Designing a minibinder against PqqD

The target was coenzyme PQQ synthesis protein D (PqqD) from Actinomycetes.

Target sequence: MTIRLRDDVSLTETDDGSGVLLDERSGEYWQLNASGLTTLRMSLAGAAEQDIAGALVPEDPAGERVSLGRAVLDVRELVEQLVASGLVVRG

Starting binder sequence: SRSIRRWGAVALALLERYLEPPEPPMRRGEIEDVEDLKRVLRELRERVRDDPELVRLVDEFLRAVDRVERGEESDERLEEILRRIQERIRRRR

Co-folded model of the target and the binder:
């Protein structure tokens, strides 16, 4: 599954690793923190949700499995929010 | 006007994150028009009044918005001022 930005939605990355999505038709905008921006960028590049979650989880061998499962769910939820907000479309 | 909306949204986002760091990965805002943008920027400016350099940069951004709106300034000026705002905020963190 791939996603793409909807027409008239722009992404601006800021130097602090955050991002801003603007819907140029409505003037609505969304702030993405660093994890949100990483999720969006990797999703646009076609990465699997497990790979995205892996990029978000700190390297910690003792607790990594539980943290990864939570991160997969968080990635799914954010992508669903992006779709529901009209910012991306599923391909 | 598209460049004003774009860089205005970035300015709002930078200041809002500085004043109230986001907990969710995604937070919604809205710019209805340029006058709404300026009004919100002035409000945020007052909330950062303890940082005179940041206040000066926000005032410079507001003046640049006016000049760009009148066709007297390049939208690159807006982006330049935002880079300075980002740098100032980074030093405060």
């Amino acid at each position: 599954m791939t996603i793409r930005l909807r027409d008239d939605v722009s992404l601006t990355e800021t130097d602090d690793g955050s991002g801003v999505l603007l819907d140029e038709r409505s003037g609505e905008y969304w702030q993405l923190n660093a994890s949100g921006l990483t999720t969006l960028r990797m999703s646009l590049a076609g990465a699997a949700e497990q790979d995205i979650a892996g990029a978000l989880v700190p390297e910690d061998p003792a607790g990594e499995r539980v943290s990864l499962g939570r991160a997969v769910l968080d990635v799914r939820e954010l992508v669903e929010q992006l779709v529901a907000s009209g910012l991306v479309v599923r391909g | 006007s598209r460049s004003i909306r774009r860089w205005g949204a970035v300015a709002l986002a930078l200041l809002e994150r500085y004043l109230e760091p986001p907990e969710p990965p995604m937070r919604r805002g809205e710019i209805e028009d340029v006058e709404d943008l300026k009004r919100v920027l002035r409000e945020l400016r007052e909330r950062v009044r303890d940082d005179p350099e940041l206040v000066r940069l926000v005032d410079e951004f507001l003046r640049a918005v006016d000049r760009v709106e009148r066709g007297e300034e390049s939208d690159e000026r807006l982006e330049e001022i935002l880079r300075r705002i980002q740098e100032r905020i980074r030093r405060r963190r």

All structures and binding changes described here were predicted computationally, and none was measured.

In terms of predicted binding, R2Y/A9N was a step backward from the starting design. On the binder's first helix, R2 had formed a salt bridge with target E24, and A9 had rested against target Y29. The variant could not be placed reliably on the target, so its contacts offered no explanation, and both substitutions were dropped.

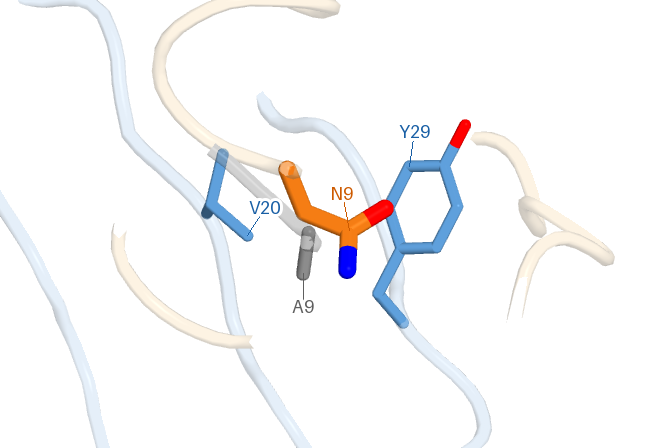
A9N beside target V20 and Y29, with the old side chain in gray, the new one in orange and target residues in blue. In every panel, a dashed line is a polar contact in that particular model; the text follows the consensus of the predictions, so the two can differ.

The binder was next changed by P24A, and a large enhancement of predicted binding followed. This loop proline had only grazed target N33, whereas alanine hydrogen-bonded to it through the backbone. Removing the proline ring frees an amide and loosens the chain, which may have let the loop settle against the target. P24A was carried forward.

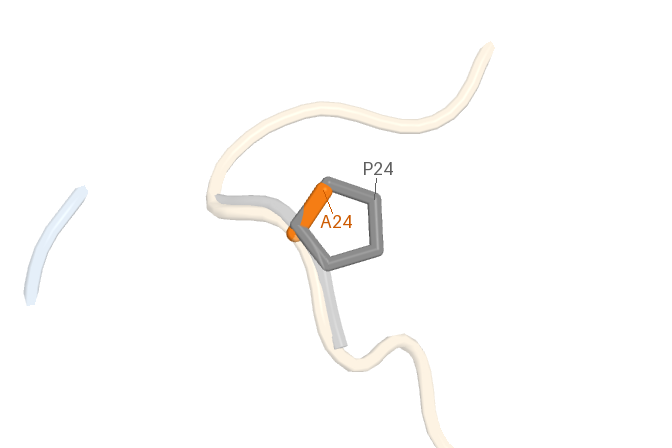
P24A, with no target residue close enough to be drawn.

The R5V/G29W substitutions severely compromised predicted affinity. In the first helix, valine traded R5's hydrogen bond to the target E24 backbone for contact with target L22. In the binder's strand, tryptophan kept G29's backbone pairing with target Y29 and added packing, but binder E16 lost its hydrogen bonds to target Y29 and Q31. Either substitution could have been responsible, and neither was kept.

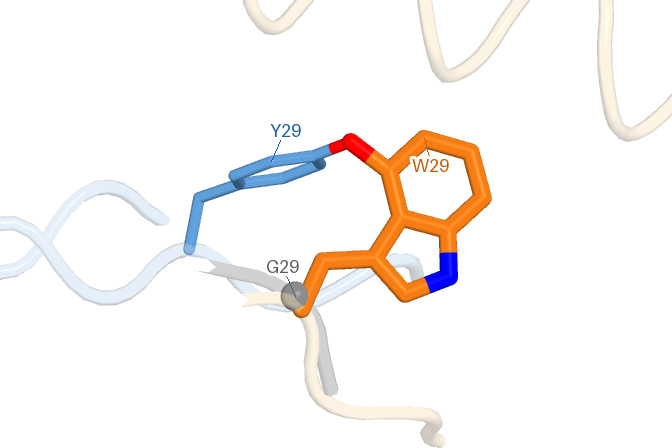
G29W beside target Y29.

R6L/L12K/I31E rendered the binder much less potent in the predictions and was discarded. In the first helix, L6 met target L22 instead of hydrogen-bonding to T12, and K12 only brushed target Y29, where leucine had packed. Loop residue I31 had paired with the target G27 backbone and also leaned on Y29, while glutamate held no lasting contact. Putting charges in place of nonpolar groups around that aromatic ring plausibly contributed.

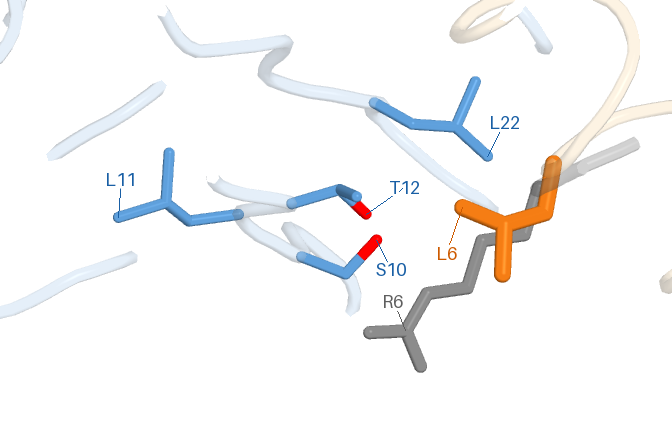
R6L with target S10, L11, T12 and L22.

The binder bearing R17K/P25L/Q86E was predicted to stick better than the best design so far, and it took over that role. In the strand, P25 had paired with target N33 and touched L78. Leucine reached into a largely hydrophobic patch of target W30, L32, L78, Q81, L82 and L87, much of which binder M26 had covered at the start. The strand's pairing shifted too, with binder A24 now opposite target N33 and binder M26 opposite target Q31.

In the first helix, K17 kept the salt bridge to target D16, hydrogen-bonded to target S18 instead of T14, and lay against Q31. In the fourth helix, E86 added a hydrogen bond to the target D16 backbone, though it brought negative charge near acidic D15 and D16. This step alone could not divide the credit.

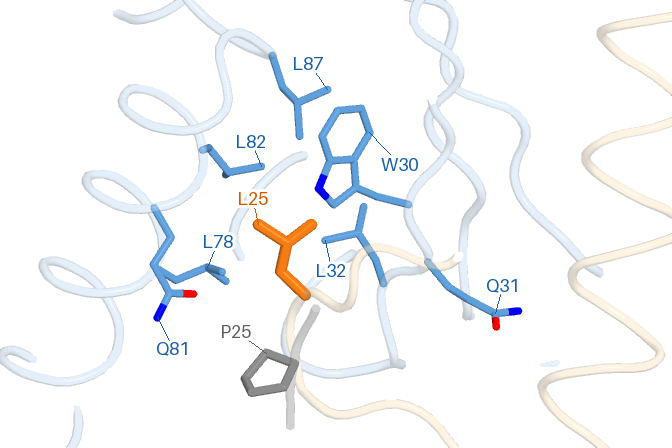
P25L with target W30, Q31, L32, L78, Q81, L82 and L87.

For modelled binding, R2N/R5F was a large setback, and the pair was rejected. Binder position 2 made only glancing contact with target E24 before and after. Phenylalanine at position 5 lost arginine's hydrogen bond to the target E24 backbone and scarcely reached L22, making it the likelier cause.

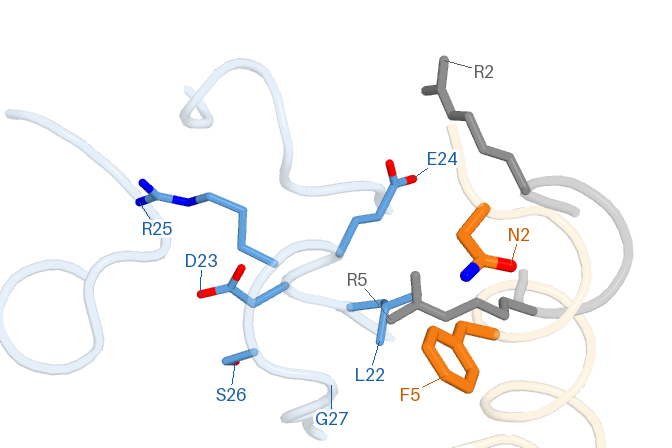
R5F and R2N with the target stretch from L22 to G27.

The binder was then changed by R5K alone, and predicted binding was badly impaired. No dependable bound arrangement emerged, so R5 stayed. Lysine preserves the positive charge, which suggests that arginine's longer reach and hydrogen-bonding guanidinium group were what suited the backbone of target E24.

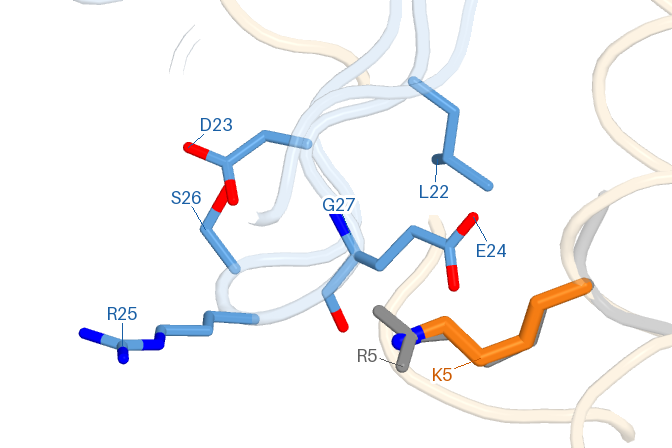
R5K, with the variant laid onto the earlier design's pose, beside target L22 through G27.

The A13Q substitution sharply reduced computed affinity and was not kept. Alanine in the first helix had sat against target V20, with a backbone hydrogen bond to Q31. Glutamine still touched V20 and bonded to target T12, but the binder shifted, breaking R5's bond to target E24 and the contacts of binder R6 and W7 with T12. The site probably had too little room for a long side chain.

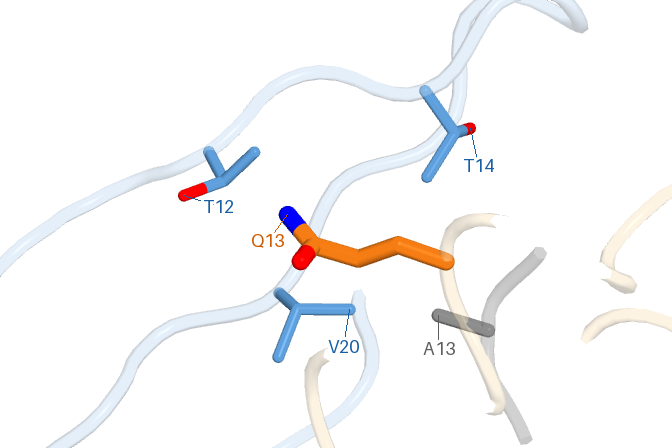
A13Q, with the old binder laid onto the new pose, beside target T12, T14 and V20.

A24P/M26L left the binder far less potent in the predictions and was set aside. Both positions kept their backbone pairing, 24 with target N33 and 26 with target Q31. The losses lay earlier in the loop, where binder P22 stopped packing against those two residues and binder E23 lost its pairing with N33. That fitted the earlier benefit of removing proline 24, although M26L may have contributed.

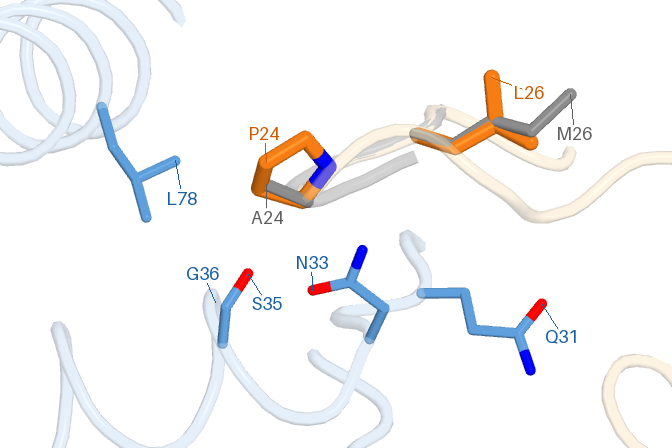
A24P and M26L with target Q31, N33, S35, G36 and L78.

The binder bearing R2K/P22N was expected to stick much worse than the best design so far, which stayed in place. Lysine at position 2, like arginine, hardly met target E24. Loop residue P22 had nestled against target Q31 and N33, whereas asparagine made no stable contact, and binder E23 again lost its pairing with N33. The loop substitution seemed the more probable cause.

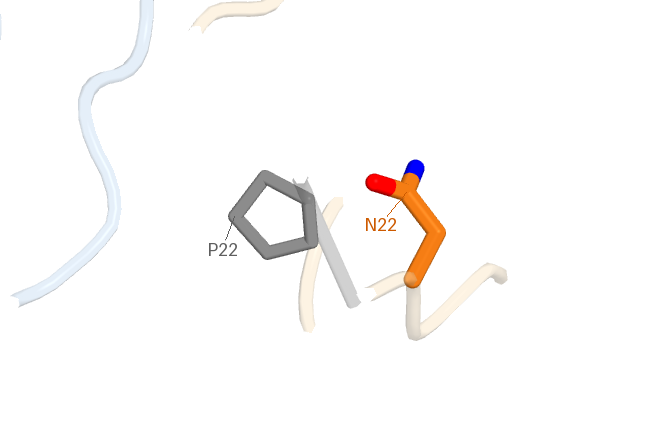
P22N, with the old binder laid onto the new pose and no target residue near enough to draw.

In terms of predicted binding, P22Y/E23H was a long step backward, and it was dropped. Tyrosine preserved the loop's packing against target Q31 and N33 and hydrogen-bonded to their backbones. Histidine, however, only skimmed N33, where E23 had paired backbone to backbone. The loop may have fitted less well, but these contacts did not clearly explain so large a loss.

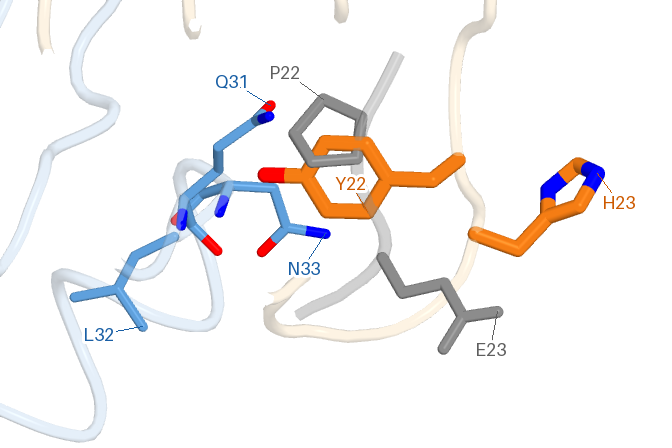
P22Y and E23H with target Q31, L32 and N33.

The binder's strand was changed by L25T/M26I, and a steep fall in computed binding followed. Threonine paired with target N33 and retained only L78 of leucine's partners, while I26 left its pairing with target Q31 to cover W30, L32 and L78. The strand appeared to have slipped back toward its original alignment, with the hydrophobic patch less fully covered. Neither substitution was retained.

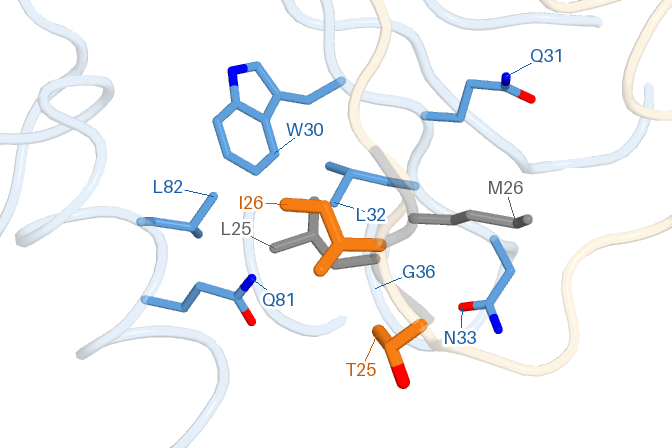
L25T and M26I, with the old binder laid onto the new pose, near target W30, L32, N33, Q81 and L82.

The A13V/E16L/A24I substitutions heavily compromised predicted affinity and were discarded. Binder A13 had touched target V20, binder E16 had hydrogen-bonded to target Y29, and binder A24 had lain against target N33 and L78. Branched side chains might have crowded the alanine sites, and leucine's side chain cannot hydrogen-bond, but without a trustworthy model of the complex the cause stayed open.

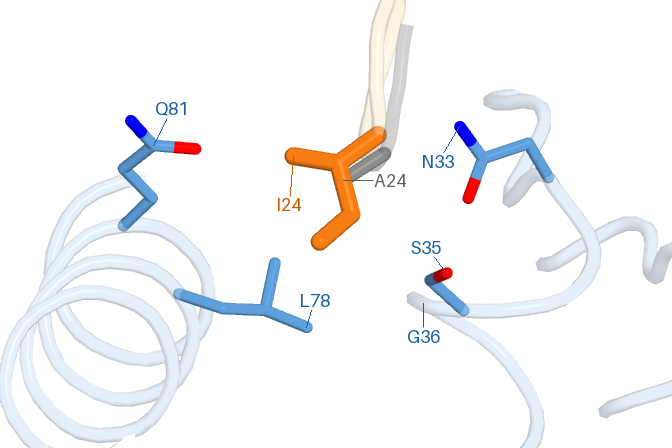
A24I with target N33, S35, G36, L78 and Q81.

E23P/R88E rendered the binder more potent in the predictions, and both substitutions were carried forward. Proline kept a backbone hydrogen bond to target N33 but gave up E23's backbone-to-backbone pairing. Position 88, in the binder's fourth helix, had no persistent target contact either way. The contacts did not explain the gain, though a stiffer loop or altered charge interactions within the binder might have helped.

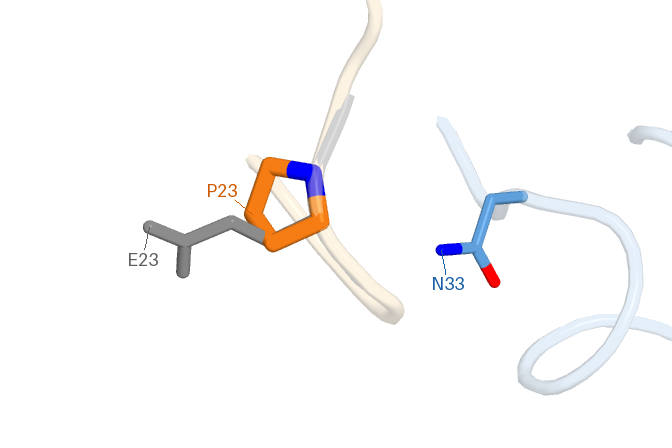
E23P beside target N33.

The binder bearing F61Y was predicted to stick about as well as the best design so far. Neither ring at this third-helix position engaged the target consistently, so the extra hydroxyl presumably had little to offer the interface. F61 was left in place.

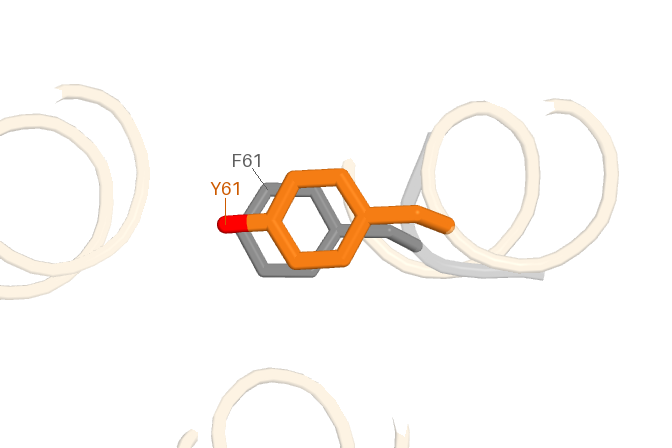
F61Y, with no target residue within drawing distance.

For computed binding, L25P was a major step backward, so leucine stayed. The restored proline paired with target N33 and touched L78 but gave up W30, L32, Q81 and L82, and binder P22 lost its hold on target Q31 and N33. This reversal isolated one of the three substitutions adopted together earlier, supporting the idea that leucine anchored the strand in the hydrophobic patch.

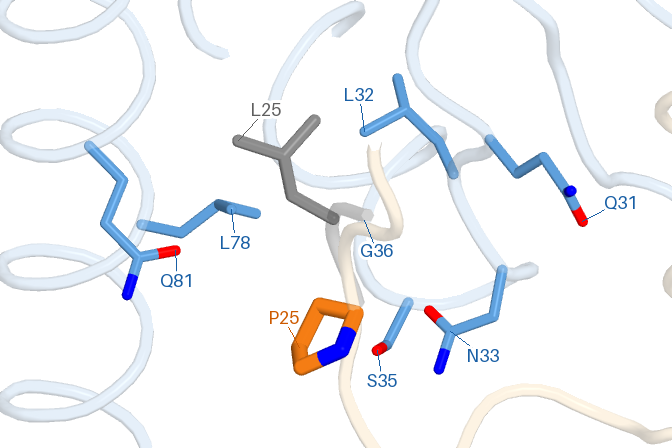
L25P with target Q31, L32, N33, L78 and Q81.

The binder's first helix was changed by R6V/L12Y/E16I, and predicted binding was greatly impaired. Valine exchanged R6's hydrogen bond to target T12 for contact with L22. Y12 packed against target Y29 as leucine had, but I16 lost glutamate's bond and packing there and only grazed target Q31. The missing hydrogen bonds were a plausible cause, and all three substitutions were rejected.

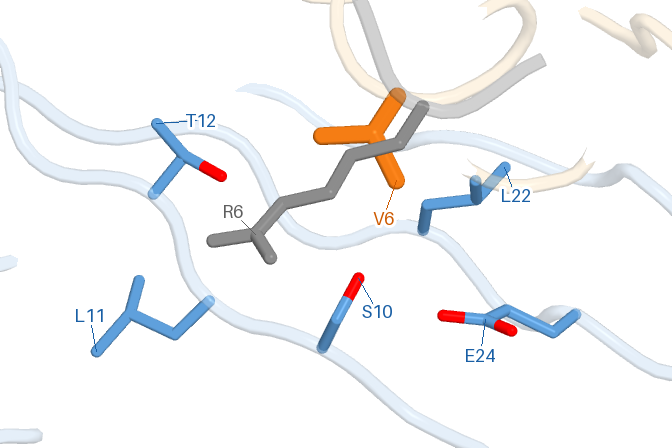
R6V with target S10, L11, T12, L22 and E24.

The best design overall carried R17K/E23P/P24A/P25L/Q86E/R88E. It had a confidently modelled interface and was predicted to bind far better than the start.

Final binder sequence: SRSIRRWGAVALALLEKYLEPPPALMRRGEIEDVEDLKRVLRELRERVRDDPELVRLVDEFLRAVDRVERGEESDERLEEILRRIEEEIRRRR

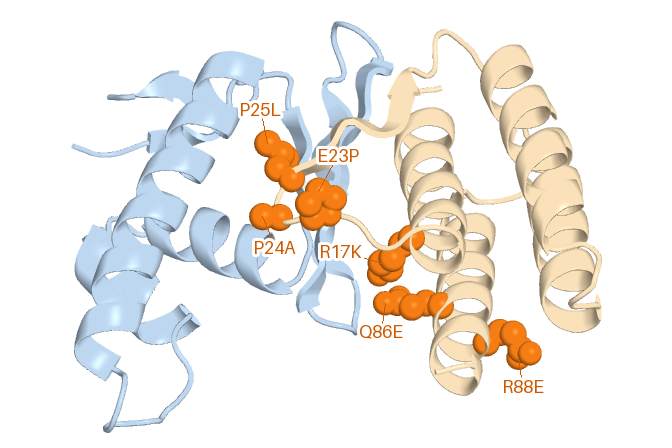
The final complex, with the target in pale blue, the binder in pale orange and side chains that differ from the start as orange spheres.

Against PqqD, the predictions favored a binder whose strand and flanking loops paired with the backbone of target G27, Y29, Q31 and N33, with leucine at binder position 25 filling the patch around target W30, L32, L78 and L82. They preferred alanine to proline at binder position 24, while the best design had prolines at 22 and 23.

Along the binder's first helix, they favored arginine at 5 for the target E24 backbone and a small residue at 13 against target V20. Less directly, combined substitutions supported keeping binder R6 for target T12, and binder A9, L12, E16 and I31 around target Y29. Binder K17 and R90 supplied positive partners for target D16 and D15. The changes to avoid, on these predictions, were proline at 24 or 25, bulk at 13, even a conservative swap at 5, and nonpolar replacements for the helix's hydrogen-bonding side chains.